# Mutations in a minibinder against phospholipase A2 PL-I

The target was acidic phospholipase A2 PL-I from *Walterinnesia aegyptia*.

Target sequence: HLGQFNNMIKCTIPGSTPWWDFSDYGCYCGYGGSGTPVDQLDRCCQTHDNCYTEAQKFSGCSPYTRKYSYECSEGTLTCKSDNDECAAFVCNCDRSAAICFARAPYNSNNVDIDLEAHCQ

Starting binder sequence: QRRISKPYRIVLFYIAIDLGLEGQIDIDDVEDMAAFARDLLANAEQYGIDDPDLVDLIRESLAVLEQ

Computed backbone of the complex, before any changes:
């Protein structure tokens, strides 16, 4: 769920404030989901959005609220084996995004962009 | 103000989507989103969202909305 995703990002990017930093960025990070991603970080978000769309195809799979089993320890972020199919899929969506965010440059010019002007 | 609360209104709106409640709230109405966050916290077990990490995120969101 979103609380666990938040904690994954804090683990891969120590000192981050994930909802402030990543929930209104580019065309895909946070609200929205159209157009050409504006940079590498926005491509991370596009992939995560698409991953959640695929998760929602499982019966009763609710990616924003579904609790999964994961661990972040000594720089290693792991989805545990005691997840069902939905939880395992969502956990891997979030894990991949948290790793992707840690590698991508953060361009402050892409915060709070005009979606109508740039994301068509 | 409205810009400061936007990230946290988005969090709450996505929780509403998973609960099937998005039609009952207005993401652009800060008071409506704060009332929704209070309802989530008061009824977390009934909604099946009582995991401490998710409850903590909802509490953080409400604290921002009440500024």
């Amino acid at each position: 769920h979103l609380g666990q995703f938040n904690n994954m990002i804090k683990c891969t990017i120590p000192g981050s404030t994930p909802w402030w930093d990543f929930s209104d960025y580019g065309c895909y990070c946070g609200y929205g989901g159209s157009g050409t991603p504006v940079d590498q970080l926005d491509r991370c978000c596009q992939t995560h959005d698409n991953c959640y769309t695929e998760a929602q195809k499982f019966s009763g799979c609710s990616p924003y609220t579904r609790k999964y089993s994961y661990e972040c320890s000594e720089g290693t972020l792991t989805c545990k084996s005691d997840n069902d199919e939905c939880a395992a899929f969502v956990c891997n969506c979030d894990r991949s995004a948290a790793i992707c965010f840690a590698r991508a440059p953060y361009n402050s010019n892409n915060v709070d962009i005009d979606l109508e002007a740039h994301c068509q | 103000q409205r810009r400061i609360s936007k990230p946290y209104r988005i969090v709450l709106f996505y929780i509403a989507i998973d609960l099937g409640l998005e039609g009952q709230i207005d993401i652009d109405d800060v008071e409506d989103m704060a009332a929704f966050a209070r309802d989530l916290l008061a009824n977390a077990e009934q909604y099946g969202i009582d995991d401490p990490d998710l409850v903590d995120l909802i509490r953080e969101s409400l604290a921002v909305l009440e500024q």

All structures and outcomes here were predicted by computer, and none was checked by experiment.

## F13E and D51T

The starting binder served as the first template. Its Phe13 rested against target Tyr31, while its Asp51 hydrogen-bonded to target His1 and formed a salt bridge with Lys67. With F13E and D51T, predicted binding was greatly reduced. Glu13 still met Tyr31 and Thr51 kept the hydrogen bond, but the aromatic pairing and salt bridge were gone. Either loss could have mattered.

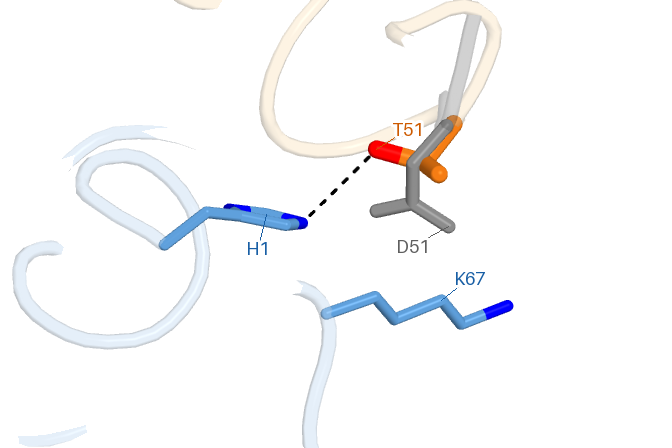
D51T beside target His1 and Lys67, with the old side chain gray, the new one orange and target residues blue. In every panel, a dashed line is a polar contact in that particular model; the text follows the consensus of the predictions, so the two can differ.

## I4E and D51Q

This design changed binder Ile4, a loop residue lying against target Trp20, together with Asp51, the partner of target Lys67. The modelled interaction got weaker. Glu4 still touched Trp20, and Gln51 hydrogen-bonded to Lys67 instead of His1. A neutral amide may have been a poor substitute for the salt bridge, although I4E could also have contributed.

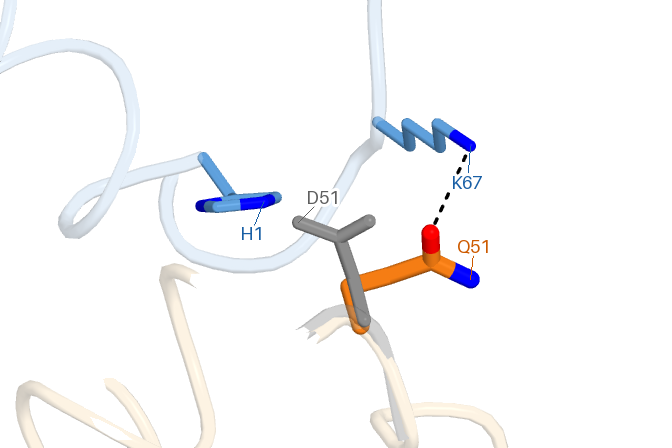
D51Q with target His1 and Lys67.

## I4R and S5T

Binder Ile4, against target Trp20, became arginine, while Ser5, which had no lasting target contact in the first helix, became threonine. Predicted binding improved, and this design became the template. Arg4 still lay on Trp20 and Thr5 found no steady partner, so the contacts did not explain the gain.

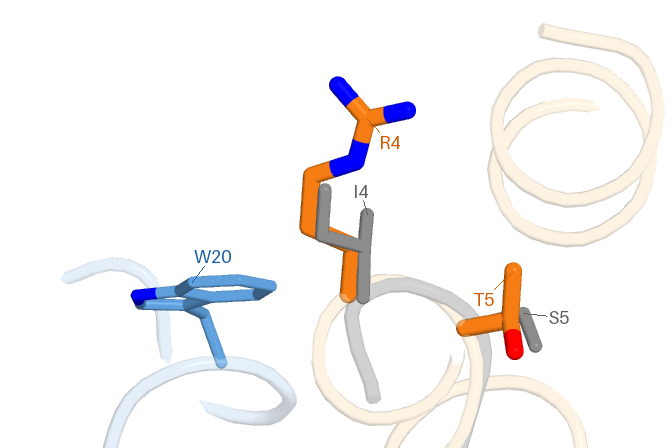
I4R and S5T with target Trp20.

## R4G and D18H

R4G removed the binder side chain touching target Trp20. D18H replaced an aspartate in the first helix that touched target Ser62 and hydrogen-bonded to the backbone of Tyr64 and Thr65 and to the Thr65 side chain. The modelled interaction became much weaker. The binder could not be placed reliably, so new contacts were unknown. Lost packing, disrupted hydrogen bonds or both may have been responsible.

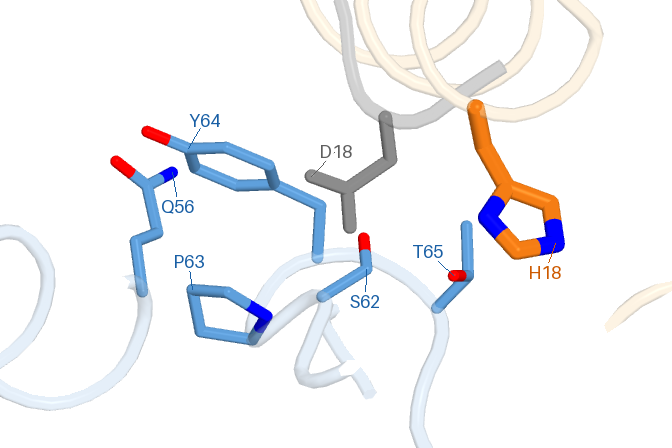
D18H near target Ser62, Tyr64 and Thr65.

## I49Y

Binder Ile49, a loop residue in contact with target Thr65, was mutated to tyrosine. Predicted binding was reduced. Tyr49 still touched Thr65, but binder Asp18 lost its packing and backbone hydrogen bond with target Tyr64 and hydrogen-bonded to Ser62 instead. The larger ring probably disturbed the neighbouring polar network.

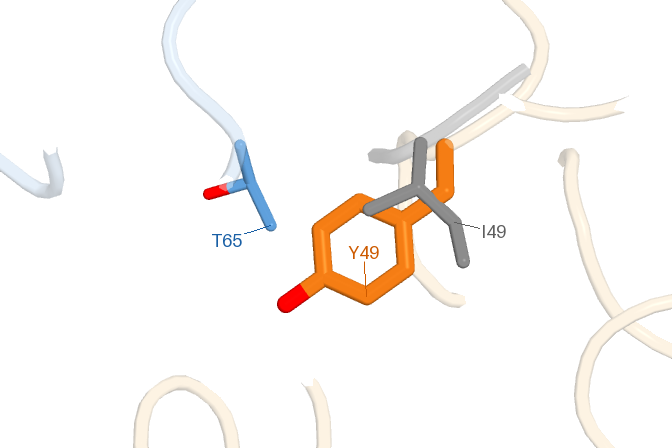
I49Y beside target Thr65.

## I15S and D53T

Both mutations affected lightly engaged binder residues: Ile15 grazed target Leu2, Tyr64 and Thr65, and Asp53, in the third helix, brushed target His1, Gly3, Gln4 and Asn7. Predicted binding fell sharply. Ser15 retained only a faint contact with Thr65, while Thr53 settled against His1 and Gly3. These small shifts did not account for so large a loss, though serine may have supported the first helix less well.

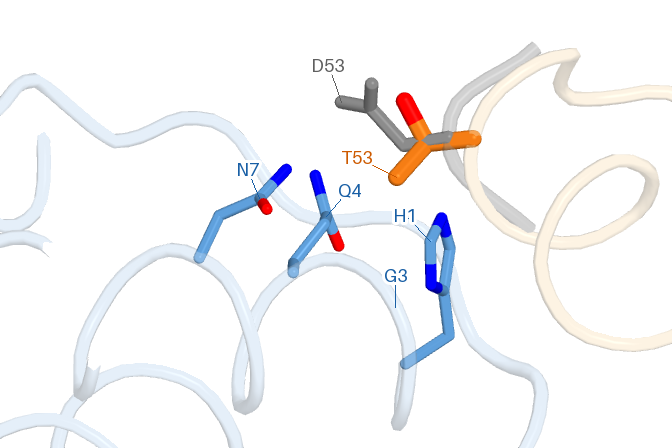
D53T with target His1, Gly3, Gln4 and Asn7.

## P7F and L57E

In the template, Pro7 sat against target Trp20, and Leu57, in the third helix, covered target Leu2, Gly3 and Trp19. Introducing P7F and L57E greatly weakened the modelled interaction, and no dependable arrangement of the complex emerged. A carboxylate probably suited the nonpolar patch poorly, but a bulky ring in place of proline could also have interfered.

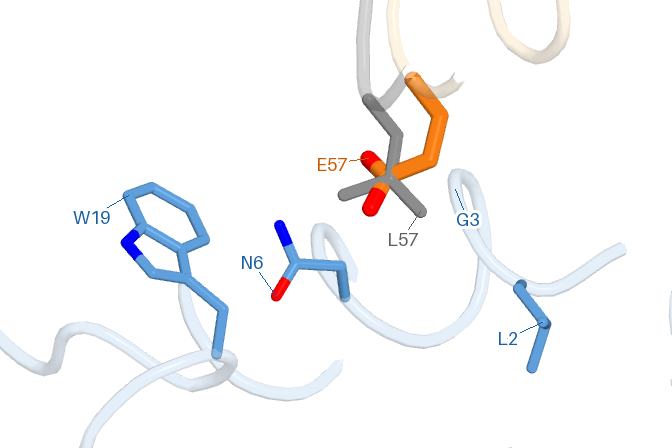
L57E near target Leu2, Gly3 and Trp19.

## D53A and L54Q

Binder Asp53, which only skimmed the target's N-terminal residues, became alanine, and Leu54, against target His1 and Thr65, became glutamine. Predicted binding was essentially unchanged, and the template was kept. Ala53 touched target Gly3, while Gln54 hydrogen-bonded to His1 and the backbone of Gly3 and Tyr64. These bonds may have roughly repaid the cost of burying a polar group.

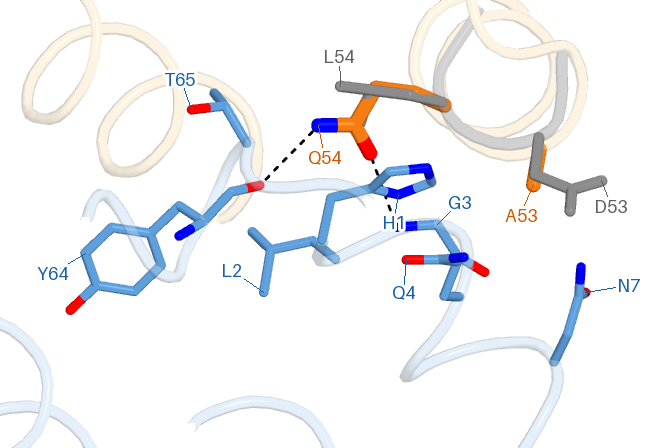
L54Q and D53A with target His1, Gly3, Tyr64 and Thr65.

## R3M and L57Y

Methionine replaced binder Arg3, which scarcely reached target Asp112 in this template, and tyrosine replaced Leu57 over target Leu2, Gly3 and Trp19. The result was a much weaker modelled interaction. Met3 lay against Asp112, and Tyr57 gained hydrogen bonds to target Asn6 and Asn7 but left Leu2. Leucine may have fitted this patch better, although its role was not isolated.

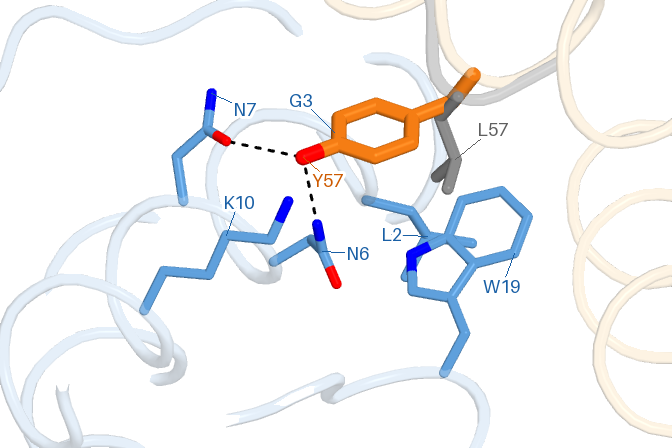
L57Y among target Leu2, Gly3, Asn6, Asn7 and Trp19.

## D18F

A single mutation put phenylalanine in place of binder Asp18, the hydrogen-bonding partner of target Tyr64 and Thr65. Predicted binding dropped steeply, and the binder's position became uncertain. Phenylalanine is larger and lacks the oxygen atoms that accept hydrogen bonds, which probably left it ill matched to this target loop.

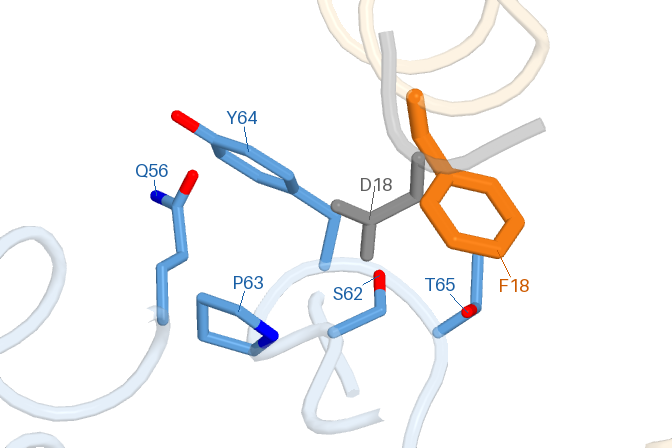
D18F near target Ser62, Tyr64 and Thr65.

## L54E

Binder Leu54, nestled against target His1 and Thr65, was changed to glutamate. The modelled interaction got far weaker, with no trustworthy placement of the binder. Since the similarly sized glutamine had been tolerated alongside D53A, charge was the likely problem. A carboxylate is costly to bury, and this one would have been near binder Asp51 and Asp53.

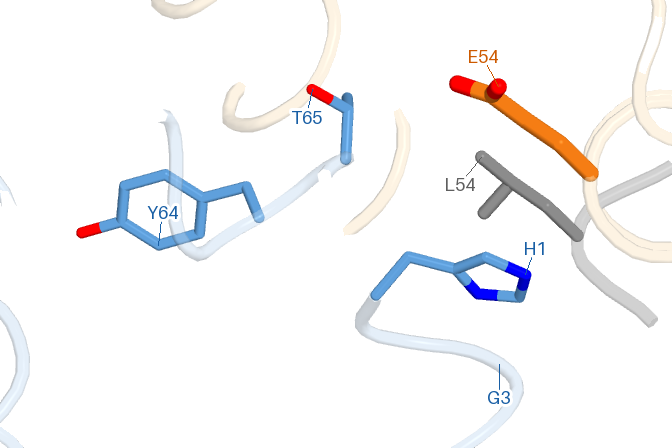
L54E with target His1, Gly3, Tyr64 and Thr65.

## I10E and Y14F

These mutations lay one turn apart in the binder's first helix. Ile10 touched target Gly30 and Tyr31, while Tyr14 touched target Tyr64 and hydrogen-bonded to the Gly30 backbone. The modelled interaction got stronger, making this design the new template.

Glu10 formed a hydrogen bond to the Tyr31 backbone. Phe14 gave up the bond to Gly30 and sat among target Leu2, Tyr31 and Tyr64, surroundings suited to a nonpolar ring. The gain could have come from the new bond, the new packing or both.

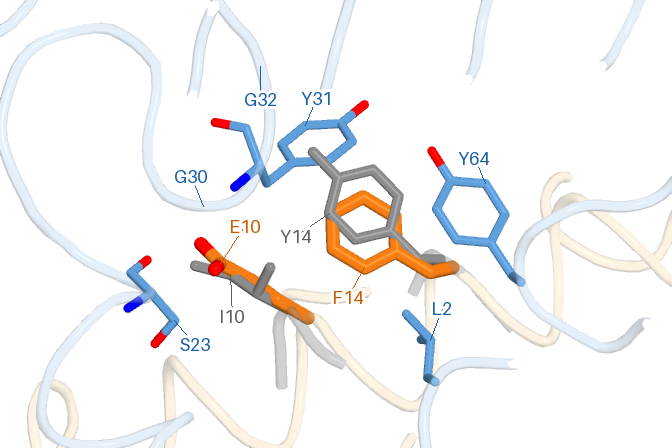
Y14F and I10E with target Leu2, Gly30, Tyr31 and Tyr64.

## F14V and I49Y

Valine replaced binder Phe14 amid target Leu2, Tyr31 and Tyr64, and tyrosine again replaced Ile49 beside target Thr65. A large reduction in predicted binding followed. Val14 fell short of Leu2, and although Tyr49 still touched Thr65, binder Asp18 again lost its bond to the Tyr64 backbone. I49Y had been unfavorable alone, and the smaller side chain at position 14 may have added to the cost.

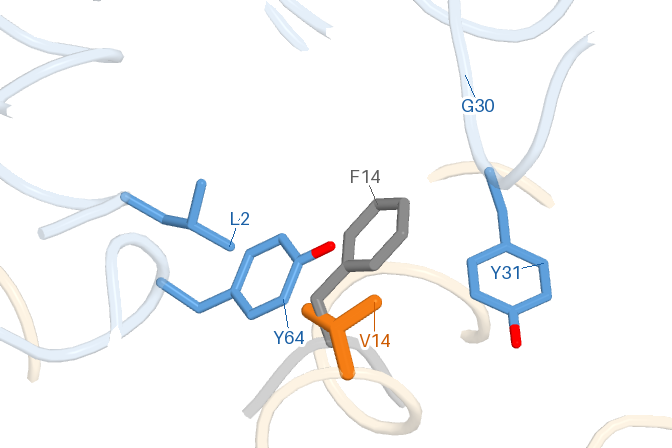
F14V among target Leu2, Tyr31 and Tyr64.

## F14L and L54I

This design kept two binder positions hydrophobic but reshaped them: Phe14, against target Leu2, Tyr31 and Tyr64, and Leu54, against target His1 and Thr65. Predicted binding was much reduced. Leu14 lost contact with Tyr31, and Ile54 with Thr65. Shape therefore seemed to matter as well as hydrophobicity, perhaps because isoleucine branches closer to the helix backbone than leucine does.

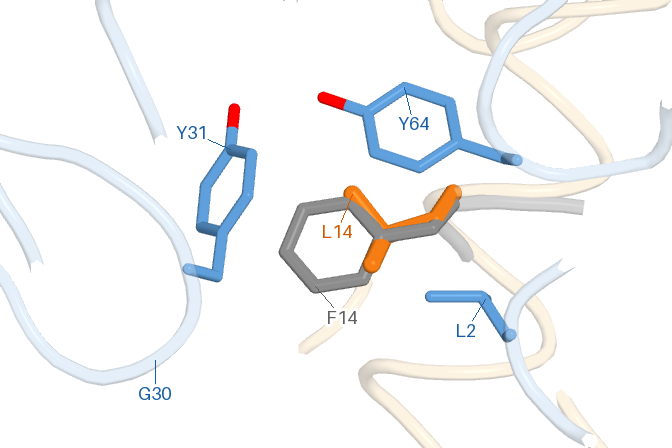
F14L among target Leu2, Tyr31 and Tyr64.

## D18P

Proline was substituted for binder Asp18, which engaged the target loop at Ser62, Tyr64 and Thr65. The modelled interaction weakened greatly. Pro18 still touched Ser62 and Thr65 but made no hydrogen bonds to the loop, and binder Ile15 and Ile49 lost their packing against Thr65. The missing bonds were a likely cause, possibly compounded by distortion of the helix.

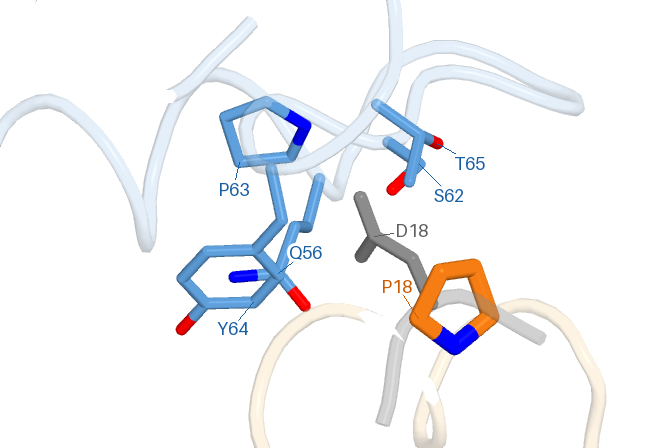
D18P near target Ser62, Tyr64 and Thr65.

## R3D

This mutation reversed the charge of binder Arg3, a loop residue only loosely touching target Trp20, Asp24, Val111 and Asp112. Predicted binding was improved, and the design became the template. Asp3 itself merely grazed Trp20, but neighbouring binder Arg2 gained a salt bridge with target Asp24 and hydrogen bonds to the backbone of Trp20 and Ser23. The benefit was probably indirect, arising from a repositioned loop.

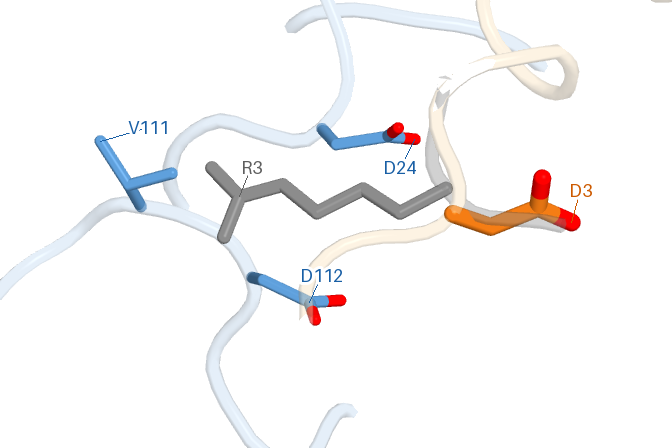
R3D with target Asp24, Val111 and Asp112.

## F14L and I25V

Binder Phe14, now touching target Trp19 as well as Leu2, Tyr31 and Tyr64, became leucine, and Ile25, a loop residue without a steady target partner, became valine. Predicted binding stayed about the same, so the template was retained. Leu14 kept all those contacts except Trp19. This suggested that L54I had contributed to the earlier loss with F14L, although the templates differed.

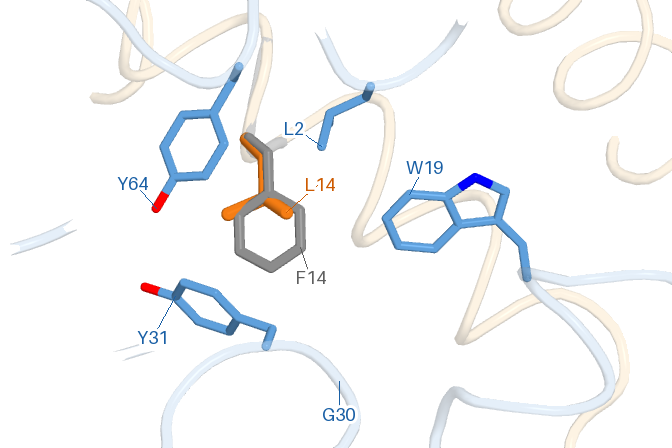
F14L with target Leu2, Trp19, Tyr31 and Tyr64.

## The design carrying R3D, I4R, S5T, I10E and Y14F

The best design overall combined these five mutations, and its predicted binding was greatly improved over the start.

Final binder sequence: QRDRTKPYREVLFFIAIDLGLEGQIDIDDVEDMAAFARDLLANAEQYGIDDPDLVDLIRESLAVLEQ

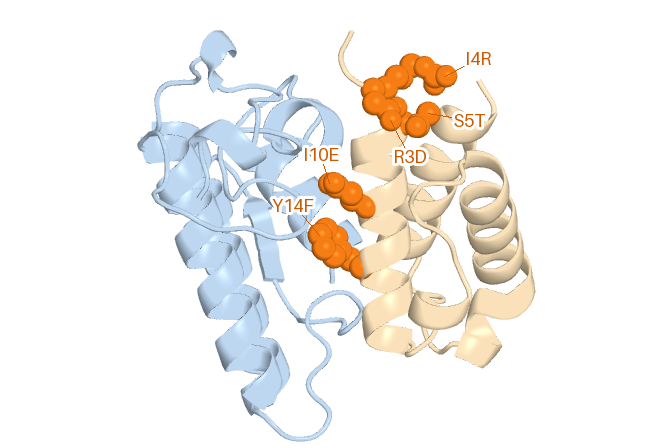
The final complex, with the target pale blue, the binder pale orange and side chains that differ from the start as orange spheres.

## What the predictions favored

The predictions favored hydrophobic packing flanked by well-placed polar groups. Binder position 14 suited phenylalanine, or comparably leucine, reaching target Leu2, Tyr31 and Tyr64. Binder Tyr8, Val11 and Leu57 covered target Trp19, while Phe13 lay on target Tyr31. Position 54 suited leucine, with glutamine tolerated alongside D53A.

The clearest polar preference was for binder Asp18, hydrogen-bonded to target Tyr64 and Thr65. The best design also paired binder Asp51 with target His1 and Lys67, binder Glu10 with the target Tyr31 backbone, and binder Arg2, apparently helped by Asp3, with target Asp24.

Single mutations argued against phenylalanine or proline at binder position 18, tyrosine at 49 and glutamate at 54. Paired mutations gave less certain warnings against neutralizing Asp51, shrinking position 14 to valine, putting isoleucine at 54, or making positions 13, 15 and 57 more polar.